The target is the PH domain of sterol 3-beta-glucosyltransferase from Cryptococcus neoformans var. neoformans serotype D.

Target sequence: LLVKSGPLHKKASRSKLNTKFWVVLKNDVLSWYESTSDPYFPKGNISLQYCHSCDAVSGTRFKVRTSERNYTFTADTESSRDEWVKAIQKVMF

Starting antibody Fv, numbered sequentially along each chain: VH: QVQLVQSGAEVKKPGASVKVSCKAFGYTFTRRNIHWVRQAPGQGLEWVGWIDPEDGDTNYAQKFQGRVTMTRDTSISTAYMELSRLRSDDTAVYYCARNGLGPGALGIWGQGTMVTVSS VL: DIQMTQSPSSVSASVGDRVTIACRASESGSNKANWYQQRPGKAPQLLIYATSRLESGVPSRFSGSGSGTDFTLTINSLQPEDFATYYCQQYYLSSVTFGGGTKLEIK

Here is the predicted structure of the unmutated complex.
Amino acid sequence: LLVKSGPLHKKASRSKLNTKFWVVLKNDVLSWYESTSDPYFPKGNISLQYCHSCDAVSGTRFKVRTSERNYTFTADTESSRDEWVKAIQKVMF
Amino acid sequence: QVQLVQSGAEVKKPGASVKVSCKAFGYTFTRRNIHWVRQAPGQGLEWVGWIDPEDGDTNYAQKFQGRVTMTRDTSISTAYMELSRLRSDDTAVYYCARNGLGPGALGIWGQGTMVTVSS
Amino acid sequence: DIQMTQSPSSVSASVGDRVTIACRASESGSNKANWYQQRPGKAPQLLIYATSRLESGVPSRFSGSGSGTDFTLTINSLQPEDFATYYCQQYYLSSVTFGGGTKLEIK
């Protein structure tokens, strides 16, 4: 079921630039999409069952950490960042 | 075998600084936060903060803001905690710890480093 | 920050007894709690994570339960090696908070 969705910035895996994505937390999967008009082809995703931490960090950023890779997201505000972290932390278990 | 090995006991005078090390074995050091937790003699556990070894990001408990600095050296898989302007109530065992299976669950602990602050 | 209040601060019990330790968070936070055992002179050891899941190697006489702000650790049929101090802990946003501890002593 859909838990949360909205815009976040993220560094693409092959780019140093932060790119704006539409991010979706559905069930225990966090996915990001380059366009809201193409919900069937996410640019990437994280299965939260492989996740061992999600932390609010400096600025309006948060990190999702897995054994394979760590991901950094940037929200527009600290409040939005905190709402994302709360949502993800509640789902991770 | 996953293991955290800490530096030896320290005796310091008030006003000095101490730097404790925590060397990681048996896993990819940059993948997980290292937490620092202290325990004064006869007292409970007190969280000091964490460091992300990948990029050096830190988060400190409010009580320690301005006095603690956490760093790491990824080439030797070692985390450090430095506490400055020491006072007698900083006397404690300082542990490093790493996440286990669950978020925030500290599953792997170092052996502890006794820091004694006395005049 | 979330504050964790643990009760009782100490308890005396006999081998074979059932012991329950309570932990209350000042707000719901992550809605989960972790539990640690610390034997004298040793580092803490993770016992239970995510409120009710046993860490590998932990005997089944230990169990955890709770939700929201209220969490419990139960030890069924207390053994000599269980005389130790127990801490609850919560993780929320970026911070860790421990309860004050419960010392379990032999009667």

All structures and effects described here are computed predictions, not measurements, and real binding may differ.

Round 1 pairs heavy Asp55→Gln with light Ser94→Arg. The aspartate forms a salt bridge with target Lys63, and the serine rests against target Ala56. If you make these mutations, predicted binding goes down sharply. The model cannot place the variant reliably, so a lost charge pair and crowding by arginine are only possible causes.

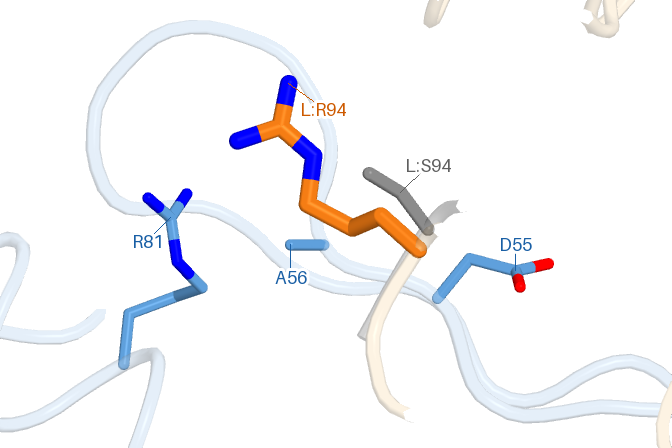
Light Ser94→Arg by target Asp55, Ala56 and Arg81, with the old side chain gray, the new one orange and target residues blue. Each close-up shows one of several predicted models, with close polar atoms joined by dashes; the text goes by what most predictions agree on, which may be fewer bonds.

Round 2 makes heavy Arg32→Tyr and Glu54→Asp in the starting design. The arginine lies against target His52, and the glutamate hydrogen-bonds to target Asn70. With these changes, the complex is expected to form more readily, and the variant becomes the running best. Tyrosine touches target His52 and Ser67, aspartate keeps the Asn70 bond, and the heavy Thr30 backbone adds another to Asn70. The ring and the shorter acid may together seat these loops more closely.

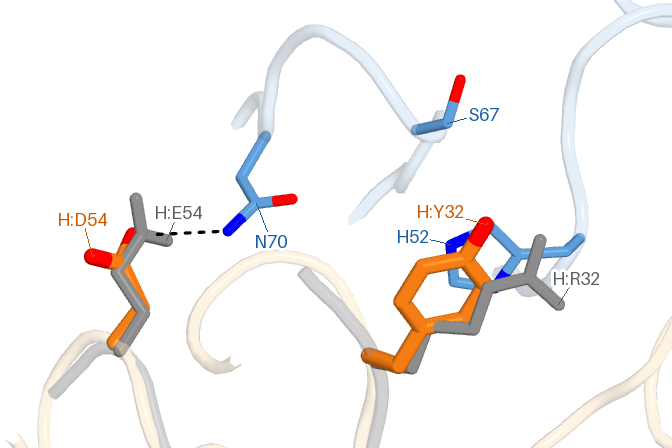
Heavy Arg32→Tyr and Glu54→Asp with target His52, Ser67 and Asn70.

Round 3 combines light Lys32→Leu, Arg53→Asn and Leu93→Gly. The lysine contacts target Phe93, which the arginine grazes. Light Leu93 nestles against target Asp82, Val85 and Lys86, its backbone bonding to Ala56 and Gln89. Engineered into the running best, the mutations loosen predicted binding. All three new residues make only glancing contact, so lost packing and backbone bonds probably contribute.

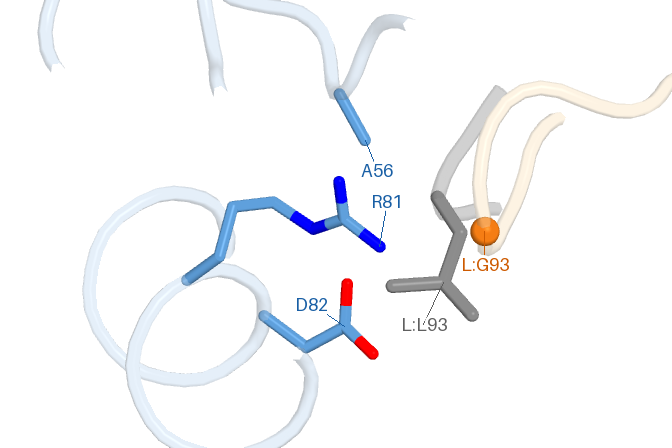
Light Leu93→Gly near target Ala56, Arg81 and Asp82, with the old binder laid onto the new pose.

Round 4 tries heavy Arg31→Thr and Gly104→Tyr. Both old residues bond through their backbones to target His52, and the arginine also lies along target Ser67 to Arg69. If you make this pair, modelled binding goes down. Threonine keeps that packing, while tyrosine reaches target Ser53, Gln89 and Phe93 and bonds to the Cys54 backbone. Light Tyr91 loses its hold on target Cys54 and Gln89, suggesting that the new ring competes with it.

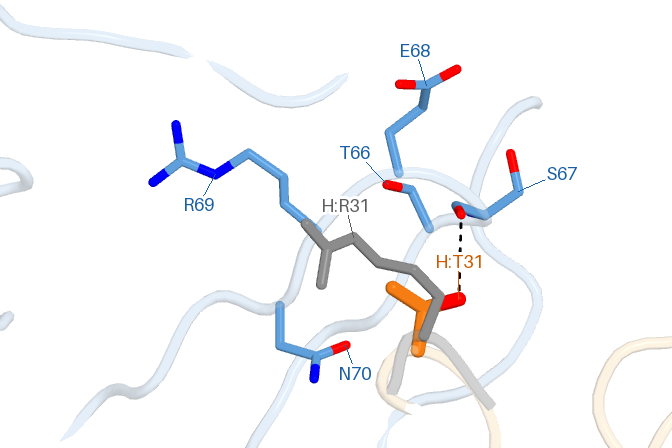
Heavy Arg31→Thr beside target Ser67, Glu68 and Arg69.

Round 5 couples heavy Arg31→Thr, at the same target loop, with light Ser94→Leu, where serine touches target Asp55 and Ala56. If the binder undergoes both, the complex is predicted to form far less readily. Threonine behaves as before, but leucine meets target Ala56 and Val57, the binder shifts, and heavy Asn33 and Trp50 let go of target Asp55. Leucine may be too bulky here.

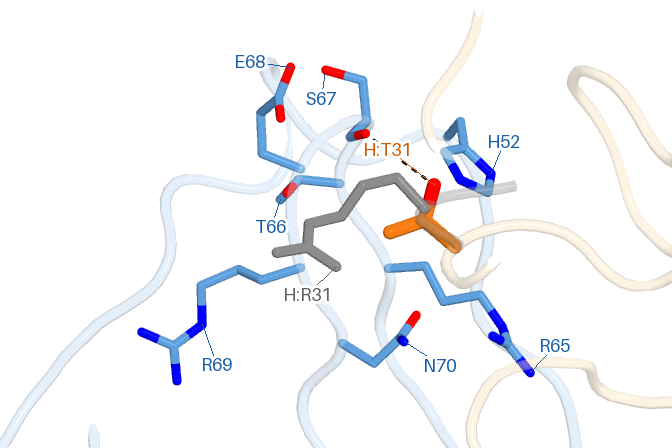
Heavy Arg31→Thr with target His52 and Arg65 through Asn70.

Round 6 joins heavy Gly104→Tyr and light Ser94→Leu, replacing the small residues at target His52 and Ala56, respectively. In the running best, these mutations greatly loosen computed binding. No dependable pose emerges, plausibly because neither site has room to spare.

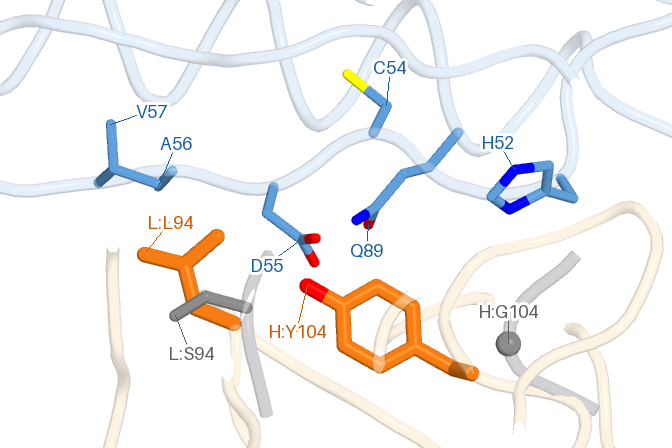
Light Ser94→Leu and heavy Gly104→Tyr laid onto the earlier pose, near target His52, Cys54, Ala56 and Gln89.

Round 7 makes heavy Asn99→Leu with light Ala50→Gly and Tyr91→Phe. The asparagine bonds to the target His52 backbone, the alanine brushes target Phe93, and the tyrosine bonds to target Asp55 and the Cys54 backbone. Make all three, and predicted binding falls steeply. Leucine only skims the target, glycine has no lasting contact, and phenylalanine merely leans on target Asp55. Stripping away hydrogen-bonding groups is the likely cost.

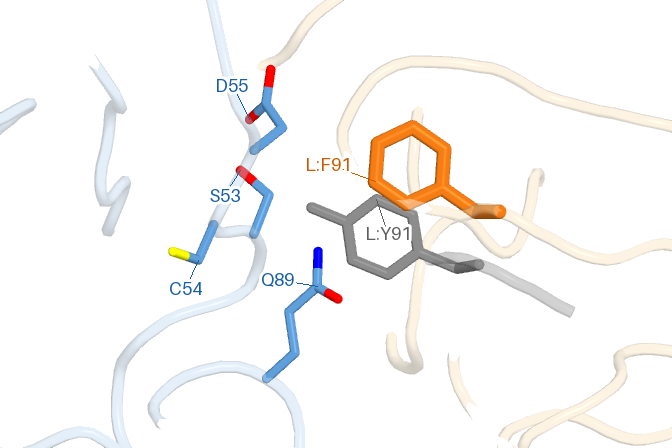
Light Tyr91→Phe with target Ser53, Cys54, Asp55 and Gln89.

Round 8 introduces heavy Trp50→Phe, heavy Pro103→Trp and light Tyr92→Leu. On the target, the old tryptophan covers Asp55 and Val57, the proline Met92 and Phe93, and the tyrosine Lys86. After these changes, the complex is expected to form less readily. Heavy Trp103 gains contacts, but phenylalanine misses target Val57, leucine hardly reaches target Lys86, and light Tyr91 loses several interactions. These losses seem to outweigh the gain.

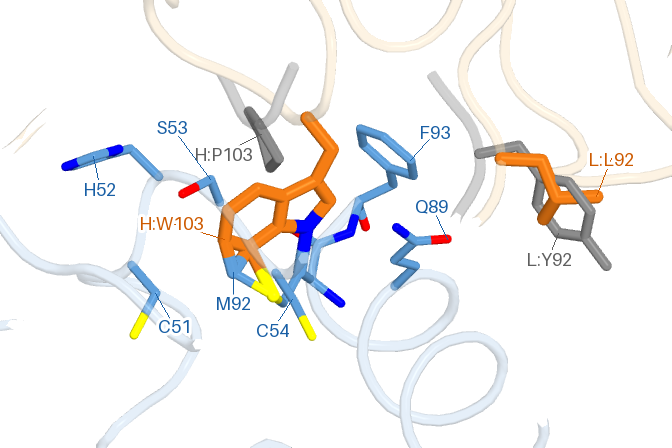
Heavy Pro103→Trp and light Tyr92→Leu with target Cys54, Gln89, Met92 and Phe93.

Round 9 tests heavy Tyr32→Ile, heavy Asp54→Tyr and light Tyr92→Glu. Heavy Tyr32 touches target His52 and Ser67, the aspartate target Asn70, and light Tyr92 target Lys86. Built into the running best, the mutations loosen modelled binding. Glutamate forms a salt bridge with target Lys86, but isoleucine loses contact and the new tyrosine only grazes target Asn70. One charge pair apparently cannot repay the heavy-chain losses.

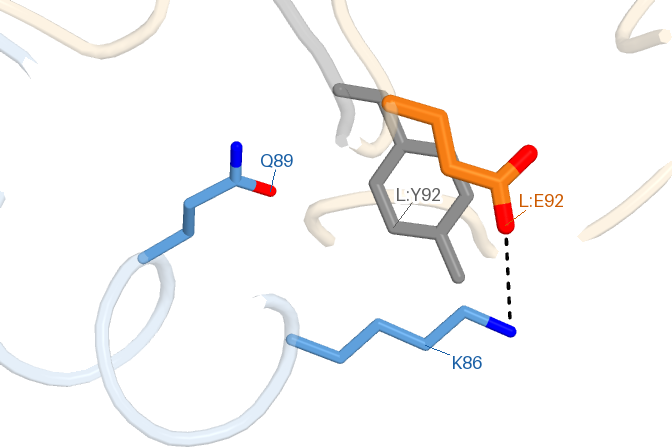
Light Tyr92→Glu with target Lys86 and Gln89.

Round 10 combines light Leu54→Arg, at a position without stable target contact, and light Ser94→Leu, beside target Asp55 and Ala56. If you make both, predicted binding goes far down. Arginine stays unengaged and leucine touches target Ala56, while heavy Trp50, Asn99 and Pro103 each lose a contact. Bulk at light position 94 again seems to unsettle the wider interface.

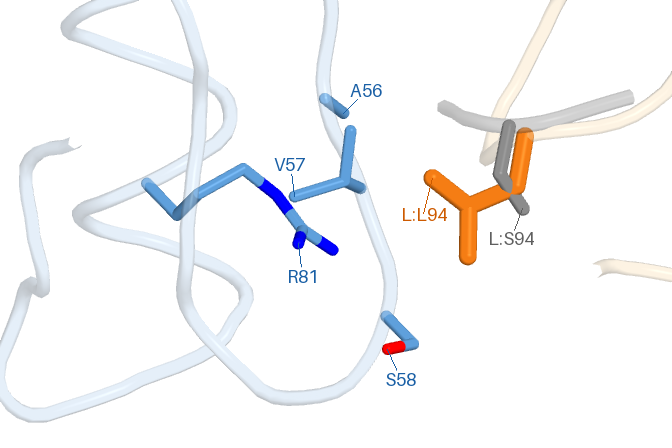
Light Ser94→Leu near target Ala56, Val57 and Arg81, with the old binder laid onto the new pose.

Round 11 makes heavy Arg31→Glu, along target Ser67 to Arg69, and light Tyr92→Trp, against target Lys86. If the binder takes on both, the complex is predicted to form much less readily. Its placement is too uncertain for contacts to explain why, though repulsion from target Glu68 or an oversized ring could contribute.

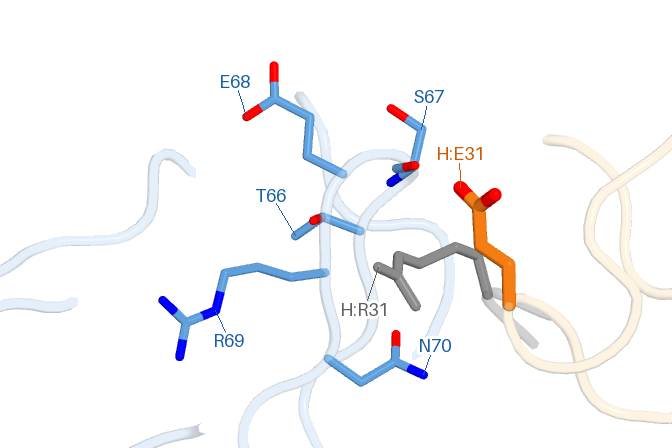
Heavy Arg31→Glu beside target Ser67, Glu68 and Arg69.

Round 12 tries heavy Asp52→Tyr and Asn99→Gln. The aspartate forms salt bridges with target Lys63 and Arg65, and the asparagine bonds to the target His52 backbone. Engineered into the running best, the pair greatly loosens predicted binding. The model finds no trustworthy arrangement, but removing an acid from two basic partners is a plausible cause.

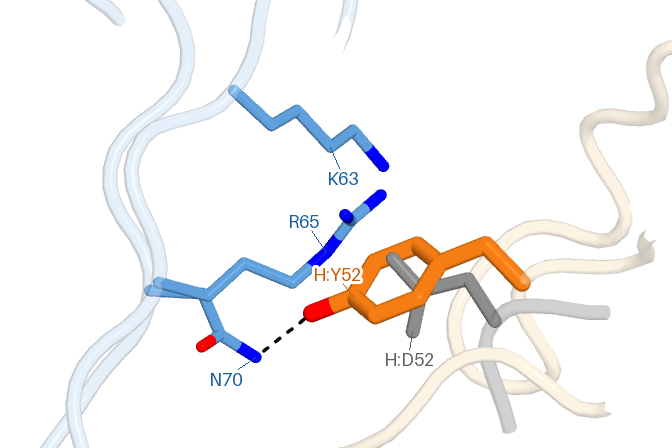
Heavy Asp52→Tyr with target Lys63, Arg65 and Asn70.

Round 13 pairs heavy Trp50→Leu with light Leu93→Ile. The tryptophan covers target Asp55 and Val57, and the old leucine sits on the target helix at Asp82, Val85 and Lys86. Make these swaps, and computed binding goes down. Heavy Leu50 loses touch with the target, while isoleucine gives up target Val85 and both backbone bonds. Reach and shape probably matter beyond hydrophobicity alone.

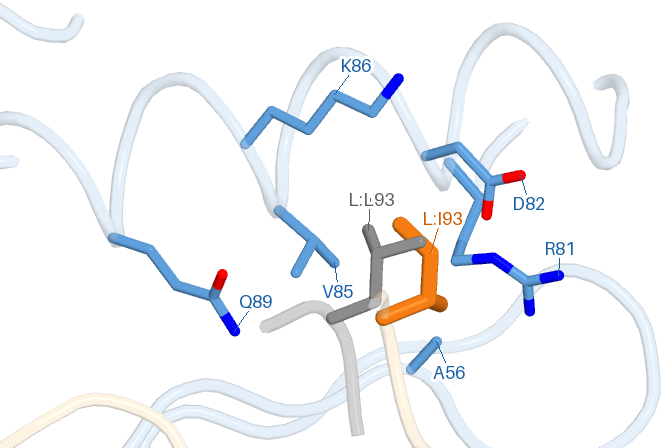
Light Leu93→Ile with target Ala56, Asp82, Val85 and Lys86.

Round 14 introduces heavy Asn99→His and Pro103→Val, altering the partners of the target His52 backbone and of target Met92 and Phe93. With both changes, the complex is expected to form far less readily. No reliable contacts are available to explain this, although proline may help hold the loop's shape.

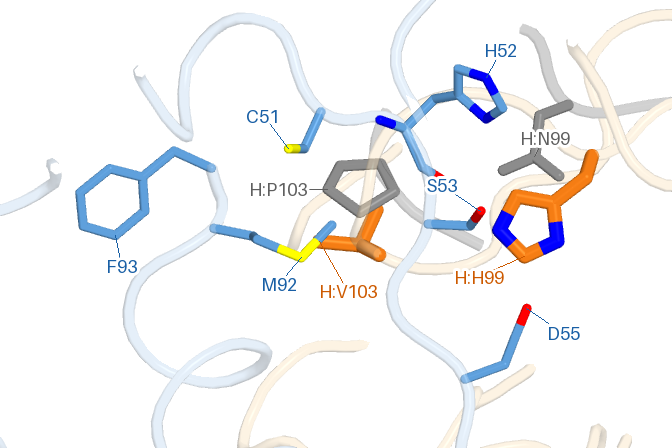
Heavy Pro103→Val and Asn99→His laid onto the earlier pose, near target His52, Met92 and Phe93.

Round 15 combines heavy Arg31→Thr, Asn33→Ile and Leu101→Arg. The old arginine lines target Ser67 to Arg69, the asparagine bonds to target Asp55 and Arg65, and the leucine has no regular partner. Added to the running best, these mutations tighten predicted binding, and all three carry forward. Threonine bonds to the target Ser67 backbone, isoleucine packs against target Asp55 and Arg65, and the new arginine reaches the backbone of target Gln49 and Cys51. Heavy Asp54 and Asp55 also gain salt bridges, though heavy Asp57 loses one. Added packing and backbone bonds may both help, but no mutation is tested alone.

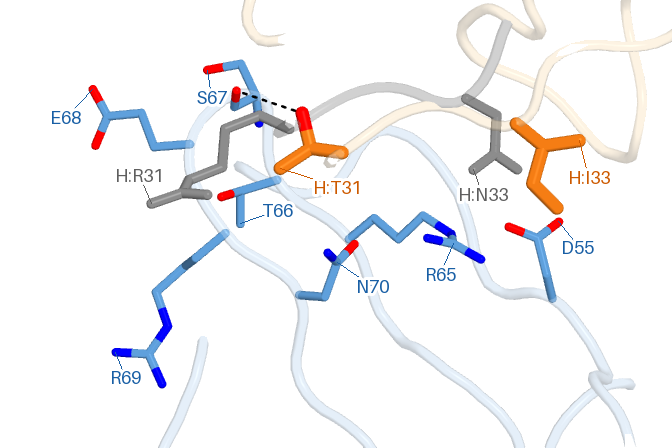
Heavy Arg31→Thr and Asn33→Ile with target Asp55, Arg65 and Ser67 through Arg69.

Round 16 makes heavy Ile33→Phe and light Arg53→Gly. The isoleucine touches target Asp55 and Arg65, and the arginine now rests on target Phe93 and bonds to its backbone. If you make both, predicted binding goes up, and the pair is kept. Phenylalanine extends the packing to target Val57, while glycine gives up the Phe93 contact. Broader coverage of the target's strands plausibly outweighs that loss.

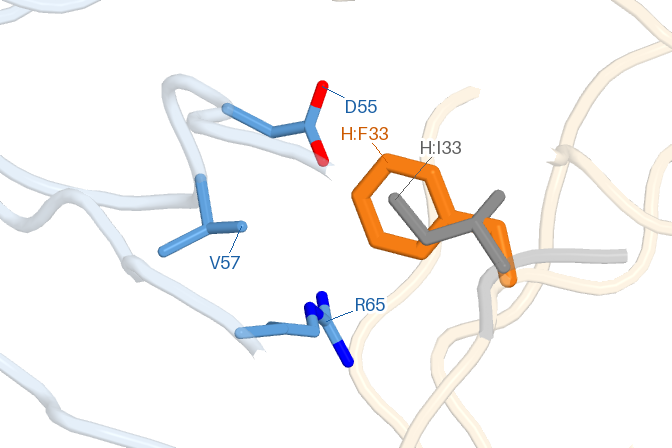
Heavy Ile33→Phe with target Asp55, Val57 and Arg65.

This design is the best overall and is predicted to bind far better than the start. It carries heavy Arg31→Thr, Arg32→Tyr, Asn33→Phe, Glu54→Asp and Leu101→Arg, plus light Arg53→Gly.

Final sequence: VH: QVQLVQSGAEVKKPGASVKVSCKAFGYTFTTYFIHWVRQAPGQGLEWVGWIDPDDGDTNYAQKFQGRVTMTRDTSISTAYMELSRLRSDDTAVYYCARNGRGPGALGIWGQGTMVTVSS VL: DIQMTQSPSSVSASVGDRVTIACRASESGSNKANWYQQRPGKAPQLLIYATSGLESGVPSRFSGSGSGTDFTLTINSLQPEDFATYYCQQYYLSSVTFGGGTKLEIK

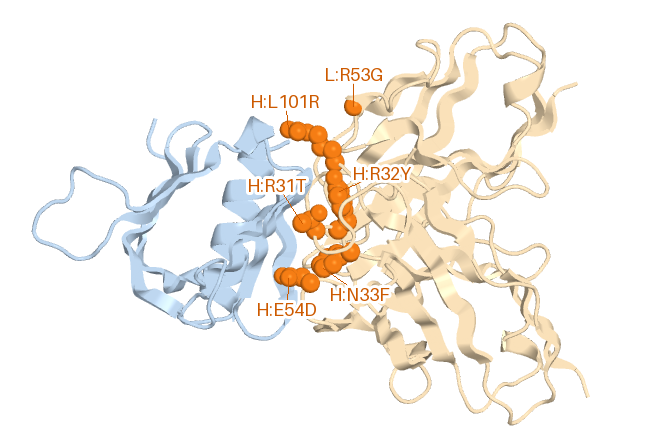
The final complex, with the target pale blue, the binder pale orange and side chains that differ from the start as orange spheres.

Against this target, the predictions favor aspartates at heavy positions 52, 54, 55 and 57, facing the basic patch of target Arg61, Lys63 and Arg65. They favor aromatic rings nearby, with heavy Tyr32 on target His52, and heavy Phe33 and Trp50 over target Val57. Hydrogen-bond donors such as heavy Thr31 and Arg101 suit the exposed target backbone. On the light chain, Tyr91 offers a hydroxyl to target Asp55, while Tyr92 and Leu93 meet the target helix at Lys86 and Asp82.

Because mutations always come in groups, the warnings are inferences. The most consistent is to keep light position 94 small, since every variant that enlarges it is predicted to bind far worse. The predictions also argue against bulk at heavy Gly104, an acid at heavy position 31, and replacing heavy Asn99 or Pro103.